Student: What are we starting from?

Tutor: The target is a polysaccharide deacetylase from Pseudomonadota, possibly just one domain of it, and the binder is a 91-residue minibinder. Every structure and binding change here is computed, with no measurement to confirm it.

Student: Here are the sequences.

Target: MADWKALETELALWRESGQQATLWWRDDDAERPSDALEQLIEISDRFHVPLALATIPAGAEASLAERVKQASAVSVLQHGFSHLSHVPPSERKCELGNHRPLAEITDELGKGQAKLAELFGDAFLPVLVPPWNRLGEQVIDALPGLGFTGLSTLGPRSCKQKRLIEVNVHADLINWKAGRCFAGEERSLAQIITHLQQRRLGEVDSSEPTGVMTHHLVHDEGVWAFLPQLFDLTLKAGAHWCTAKEIFS

Starting binder: MSAKEQLEELIEEFKEGLDNGDPEAIRSVLSSFTQFLFYYFGDDDDEDSDIYEEAWDIFLEIIFKGDTDEKFRPLYEIMLELYEKLDEEEA

Predicted structure:
């Protein structure tokens, strides 16, 4: 396909420049084992691509911790607290915004962090992945005092809090506007290629790995077919898929 | 910086690239615009669906079907249309 060849070409340009292309994989909304989660971890294990699971603390189960313990390269990040929106219906959804007192938000985040640290031990990293990739500035400023060391949202780095390492995602494999299905090969590859190219050309921070966001509970056969092809092509082209530990430390 | 402010900057840079005949500058703005589309319009928001899908169709044509300079102007017009939508919503 011409679109897969475009990815090969971009990765070849990285090699020719003497640089290694870096990527990372974040999957959101984990709570418990499921057939979809098993398929996700199986792909991670088969291709040796590390997986960062943004896990919802309120729904997190000990059975998930048991499964993660047996996976070779899974890290757990904190996905807010309960994944509930607290904004009026006329506004874009947000769990960790300005529509409720900061003290309630920090209490929830602290409880969530304690639960995930207990359940997941060494697999857990105190990195916040806010639901809907949105949060208030007062919340950002409170995160270091709660023990968070990282933040992951979507798009360009914008966090001014020096005590947090911010690493975002830049490609989403789901089309949320048109049926909540696979966005298609062309759109998915375009997002990945565009960010890689911007980094190589110095148009964005070249040190930020290109983040691919997935949602295993929403995946259709298109996403499940796409991921192995992406991993096979990028690994053969010499790209490195980063662990959450290496990019958030 | 708000979505409206970010898009305004992209529009200004795109216009400058068009005025100067600088296709590398235009392609840089297009790259940033696809990330803007992803970040601000990737939600389940039916009101902006048609504009979002049209912008993606043109962008994919530019990226995968080679040098298509005649597509720059139509895409610029879509950027202006999205700006007008954001101005009404005050997003």
């Amino acid at each position: 396909m011409a679109d897969w060849k475009a990815l090969e070409t971009e990765l070849a340009l990285w090699r020719e420049s003497g640089q290694q292309a870096t990527l990372w994989w974040r999957d959101d909304d984990a709570e418990r084992p499921s057939d979809a989660l098993e398929q996700l971890i199986e792909i991670s294990d088969r291709f040796h691509v590390p997986l960062a699971l943004a896990t919802i603390p309120a729904g997190a189960e000990a059975s998930l911790a048991e499964r993660v313990k047996q996976a070779s390269a899974v890290s757990v990040l904190q996905h807010g607290f309960s994944h509930l929106s607290h904004v009026p219906p006329s506004e874009r959804k947000c769990e960790l915004g300005n529509h409720r007192p900061l003290a309630e938000i920090t209490d929830e985040l602290g409880k969530g962090q304690a639960k995930l640290a207990e359940l997941f031990g060494d697999a857990f990293l105190p990195v916040l992945v806010p639901p809907w990739n949105r949060l208030g500035e007062q919340v950002i400023d409170a995160l270091p005092g709660l023990g968070f060391t990282g933040l992951s949202t979507l798009g360009p780095r914008s966090c001014k809090q020096k005590r947090l390492i911010e690493v975002n995602v830049h490609a989403d494999l789901i089309n949320w506007k048109a049926g909540r299905c696979f966005a298609g090969e062309e759109r998915s590859l375009a997002q990945i290629i565009t960010h890689l190219q911007q980094r190589r050309l110095g148009e964005v921070d070249s040190s930020e790995p290109t983040g691919v966001m997935t949602h295993h509970l929403v995946h259709d056969e298109g996403v499940w077919a796409f991921l192995p092809q992406l991993f096979d092509l990028t690994l053969k082209a010499g790209a490195h898929w980063c662990t959450a530990k290496e990019i958030f430390s | 910086m708000s979505a409206k402010e970010q898009l305004e900057e992209l529009i200004e840079e795109f216009k400058e690239g068009l005025d100067n005949g600088d296709p590398e500058a235009i392609r840089s703005v297009l790259s940033s615009f696809t990330q803007f589309l992803f970040y601000y319009f990737g939600d389940d928001d039916d009101e902006d669906s048609d504009i979002y899908e049209e912008a993606w169709d043109i962008f994919l044509e530019i990226i995968f079907k080679g040098d298509t300079d005649e597509k720059f102007r139509p895409l610029y017009e879509i950027m202006l249309e999205l700006y007008e939508k954001l101005d009404e919503e005050e997003a």

How does the binder sit?

Tutor: Its helix 2 runs past the target's Q198, H170 and L154. In the following loop, D43 forms salt bridges with target R92 and R134. Helix 3 lies across target K177 and the helix bearing R187. We compare each mutant with the template, the best design so far.

Student: I need a binder at least as good as the template. Does S32->D with D45->N clear that bar?

Tutor: No, it is predicted to fall far short. Binder S32 hydrogen-bonds to target Q198, and the backbone of binder D45 to target K177. The mutant has no reliable placement, so we cannot tell which mutation matters.

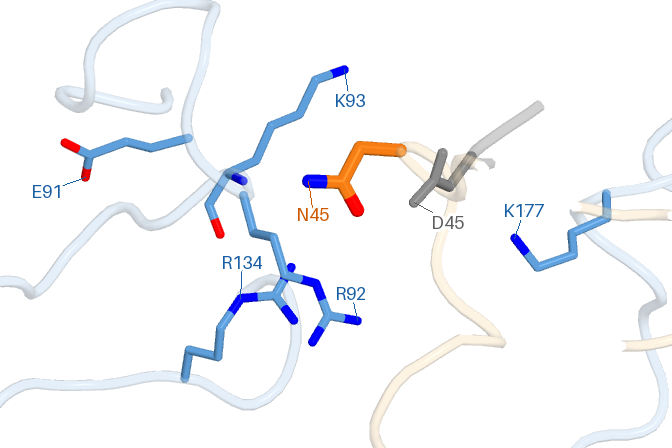
D45->N, laid onto the earlier pose near target R92, R134 and K177, with the old side chain gray, the new one orange and target residues blue. The close-ups each come from a single predicted structure, whose polar contacts are dashed; the description keeps to bonds found in a majority of the models.

Student: What happens if I introduce S31->D and E53->A?

Tutor: Predicted binding drops sharply. Binder S31 rests against target Q198, while E53 hydrogen-bonds to target N175 and pairs with R187. Alanine can do neither of E53's jobs, and D31 brings negative charge near target E203. Either could explain why no convincing pose emerges.

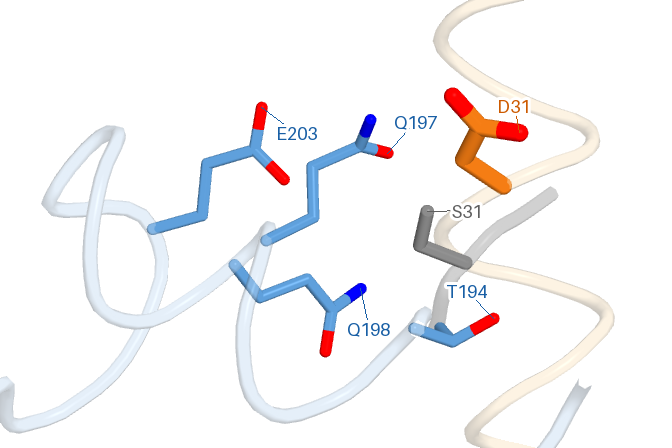
S31->D beside target T194, Q198 and E203.

Student: Is I63->L an upgrade?

Tutor: Yes, a predicted upgrade. The isoleucine in helix 3 has no stable contact, whereas leucine sits against target A190. Branching farther from the backbone probably lets it reach that small nonpolar patch. This becomes the template.

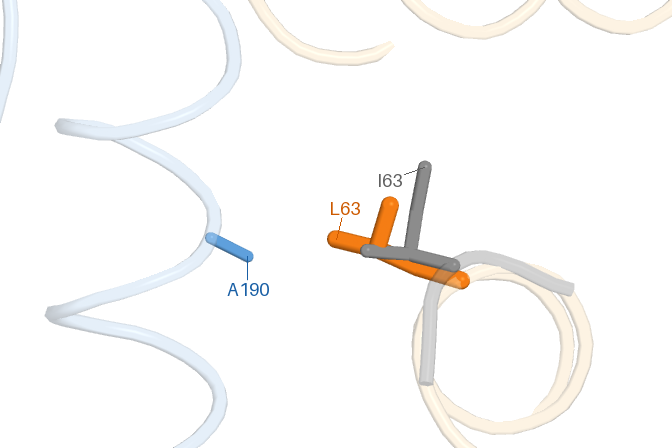
I63->L beside target A190.

Student: Could S28->D with S31->G boost binding?

Tutor: No, it is expected to stay level. Binder S28 only brushes target E203 in this template, and aspartate puts a like charge there. G31 gives up most of serine's contact with target Q198. Both look unfavorable, so the contacts don't explain the tolerance. The template stays.

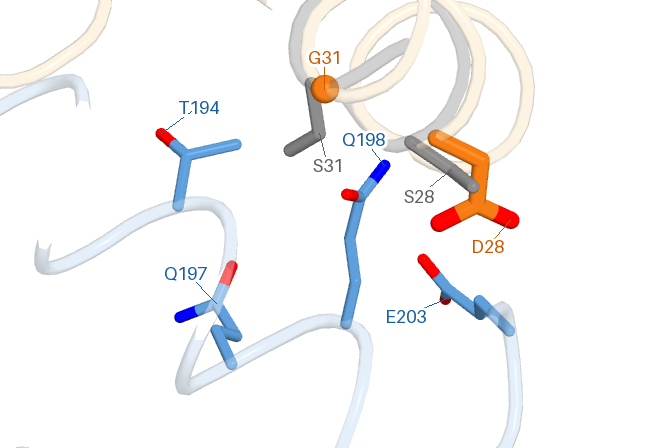
S28->D and S31->G near target T194, Q198 and E203.

Student: Following E53->Y, how does the binder compare with the template?

Tutor: It is predicted to bind far worse, with no dependable pose. Tyrosine is bulky and uncharged, so it presumably cannot replace glutamate's links to target N175 and R187. This time the loss belongs to position 53 alone.

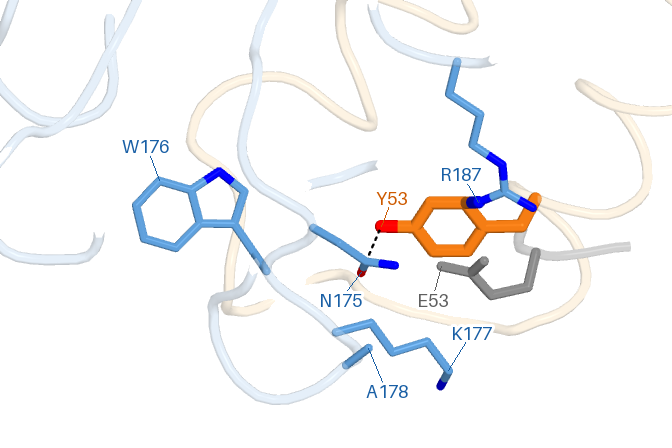
E53->Y among target N175, K177 and R187.

Student: Does D44->E with D45->P at least match the template?

Tutor: Yes, and it is predicted to surpass it. In the binder's loop, D44 pairs with target R92; the longer E44 reaches R134 and K93 instead, keeping the backbone hydrogen bond to K177. D45 makes little contact, but proline's ring lies against target W176 and may stiffen the loop. Binder Q35 also trades target Q198 for Q191 and T194. The mutations share the credit, and both enter the template.

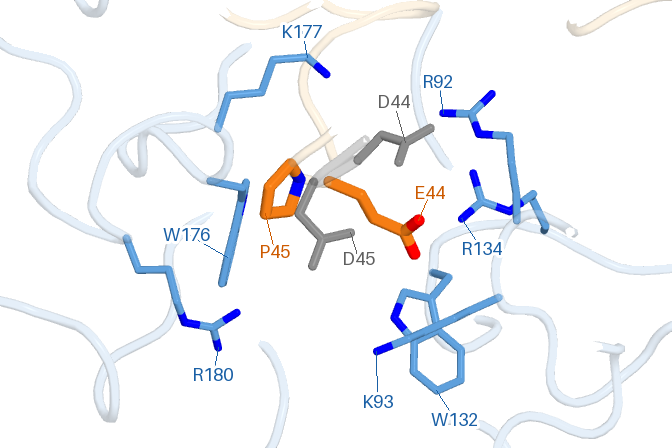
D44->E and D45->P near target R92, K93, R134, W176 and K177.

Student: Suppose I introduce S32->N and F64->Q?

Tutor: Modelled binding decreases greatly. N32 keeps serine's hydrogen bond to target Q198. But F64, in helix 3, nestles among target D3, A6, E186, A190 and I193, whereas glutamine only grazes E186. Losing that aromatic packing is the likelier cause, though it isn't isolated, and helix 2 loses contacts too.

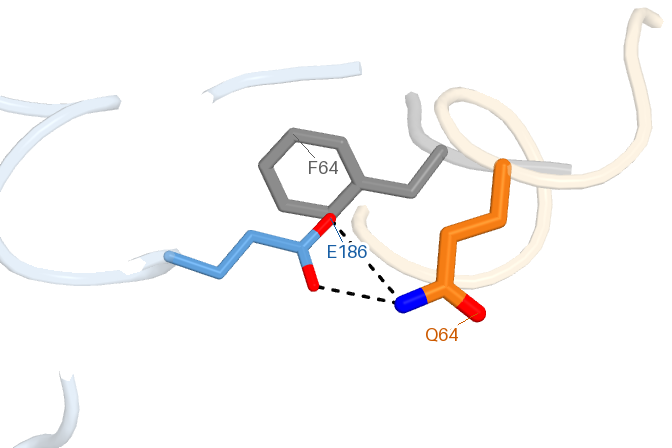
F64->Q beside target E186, with the old binder laid onto the new pose.

Student: Is E53->D with L60->R an upgrade?

Tutor: No, a large predicted downgrade, without a trustworthy pose. Aspartate keeps the charge but may be too short to bridge target N175 and R187. Binder L60 lies against target E186 and R187, where an arginine could be repelled by R187. Either may be responsible.

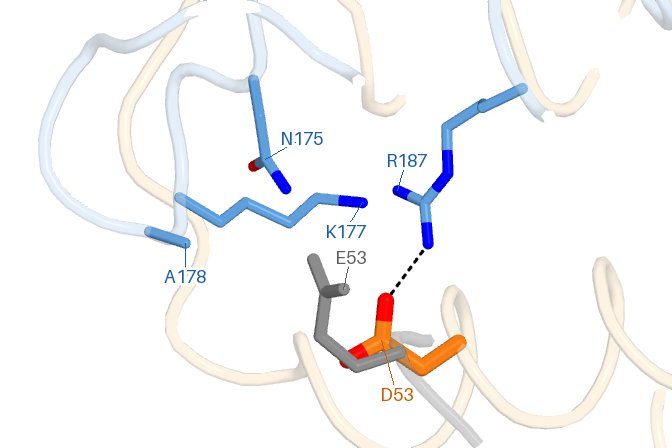
E53->D near target N175 and R187.

Student: Could Q35->M with F38->L strengthen binding?

Tutor: Yes, the prediction is stronger binding. In helix 2, Q35 hydrogen-bonds to target T194 and the backbone of Q191; methionine lies against those residues instead. F38 touches target L154, H170, A171, D172 and M213, while leucine contacts only Q191. Nonpolar side chains may fit well here, but with so much contact lost, the gain has no clear explanation. Both join the template.

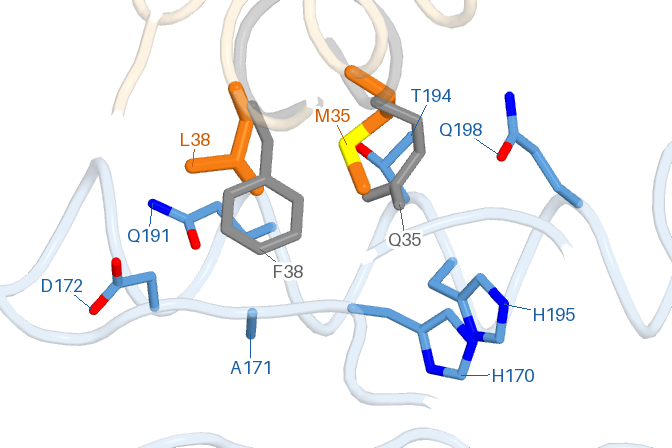
Q35->M and F38->L near target H170, D172, Q191 and T194.

Student: How does the mutant with Y39->K and F41->N compare?

Tutor: It is predicted to bind comparably. Binder Y39 covers target L154, G155, P156 and H170, while lysine only skims that area. N41 keeps the backbone hydrogen bond to target K177, which needs no particular side chain, and adds packing there. Binder R27 gains a salt bridge to target E203, perhaps offsetting the losses. We keep the template.

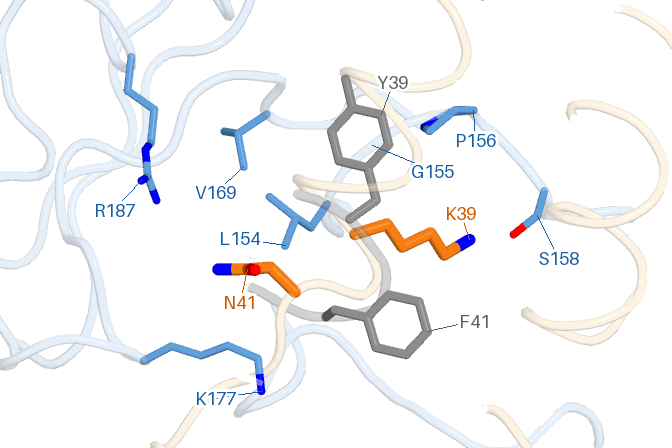
Y39->K and F41->N near target L154, P156, S158 and K177.

Student: Is S49->A at least as good as the template?

Tutor: Yes, it matches it in the prediction. Both side chains sit on helix 3 at the fringe of target K177, so the hydroxyl seems to contribute little. With no gain, it isn't carried forward.

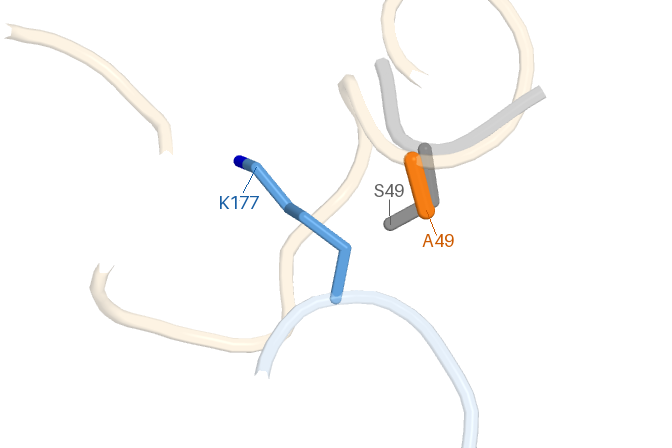
S49->A beside target K177.

Student: What happens if I combine S49->A with Y52->D?

Tutor: Predicted binding decreases. Both new residues touch target K177, and since S49->A alone is neutral, Y52->D is the likely cause. An acid beside lysine sounds attractive, but no salt bridge appears, and tyrosine's ring probably supports the lysine's long chain better. Binder E44 also loses its backbone bond to K177, though it gains links to target K93 and R134.

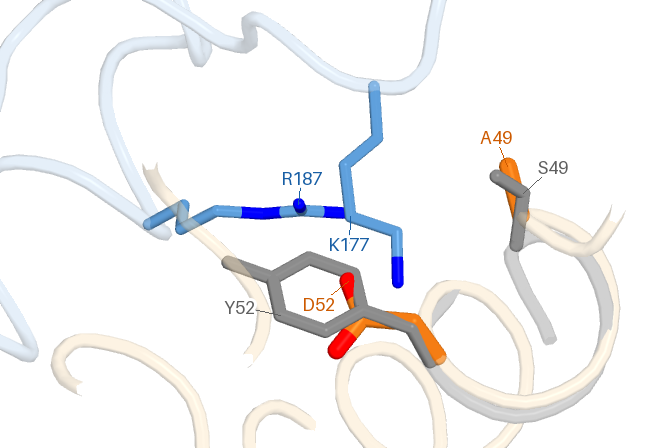
S49->A and Y52->D near target K177 and R187.

Student: Is Y40->D with L60->D an upgrade?

Tutor: No, a steep predicted downgrade, and the pose is uncertain. Binder Y40 bonds to target R92 through its backbone, which aspartate could in principle preserve. D60 replaces nonpolar packing with a negative charge beside target E186. Both charges tried at 60 accompany large losses, suggesting it needs a nonpolar residue, but neither comes alone.

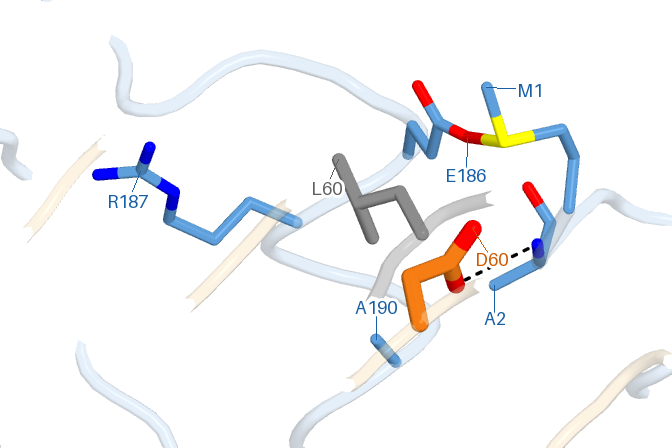
L60->D near target E186, R187 and A190.

Student: Could L38->I with W56->S boost binding?

Tutor: No, it is expected to reduce binding severely, leaving no clear pose. Binder W56 spreads over target R187 and Q191, a surface serine is too small to cover. Isoleucine also changes the shape that binder position 38 presents to Q191. I suspect the missing ring most, but cannot separate them.

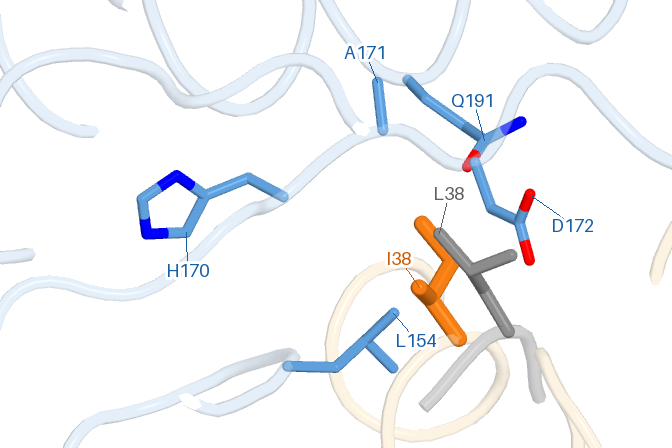
L38->I near target H170, D172 and Q191.

Student: After Y39->K and G42->F, how does the binder compare?

Tutor: About the same, by prediction. K39 replaces tyrosine's broad packing with hydrogen bonds to target S158 and the backbone of P156. In the loop, G42 hardly reaches the target, whereas phenylalanine meets its W132, L154 and W176. However, binder L38 loses target Q191, and F41 its bond to K177. Gains and losses may cancel, and the template stands.

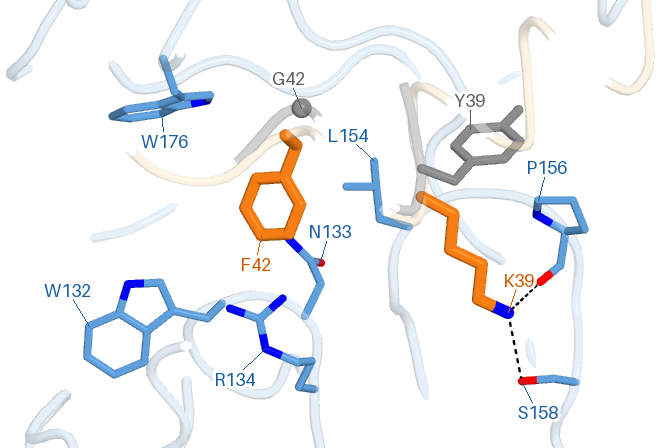
Y39->K and G42->F near target W132, L154, P156, S158 and W176.

Student: Which design is best overall?

Tutor: The one carrying Q35->M, F38->L, D44->E, D45->P and I63->L. It is predicted to bind far better than the start, with a confidently modelled interface.

Final binder: MSAKEQLEELIEEFKEGLDNGDPEAIRSVLSSFTMFLLYYFGDEPDEDSDIYEEAWDIFLEILFKGDTDEKFRPLYEIMLELYEKLDEEEA

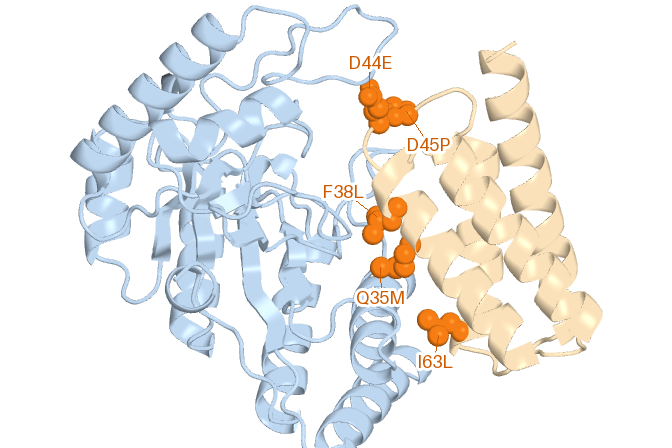
The final complex, with the target pale blue, the binder pale orange and side chains that differ from the start as orange spheres.

Student: So what does this target want from a binder?

Tutor: On the binder's helix 3, the predictions favor glutamate at 53 for target N175 and R187, aromatic Y52 against K177, and leucine at 63 for A190. They also appear to favor large nonpolar residues at 56, 60 and 64, though those are only changed in pairs.

In the binder's loop, they favor acids facing the basic patch, D43 for target R92 and R134 and D46 for K177, along with the E44 and P45 pair beside target W176 and K177. On helix 2, they favor M35 with L38 against target Q191. Binder positions 39, 41, 42 and 49 tolerate the changes tried.

They argue against replacing E53, shrinking Y52 or W56, putting a charge at 60, or making 64 polar. An opposite charge nearby is no guarantee that an acid can replace good packing.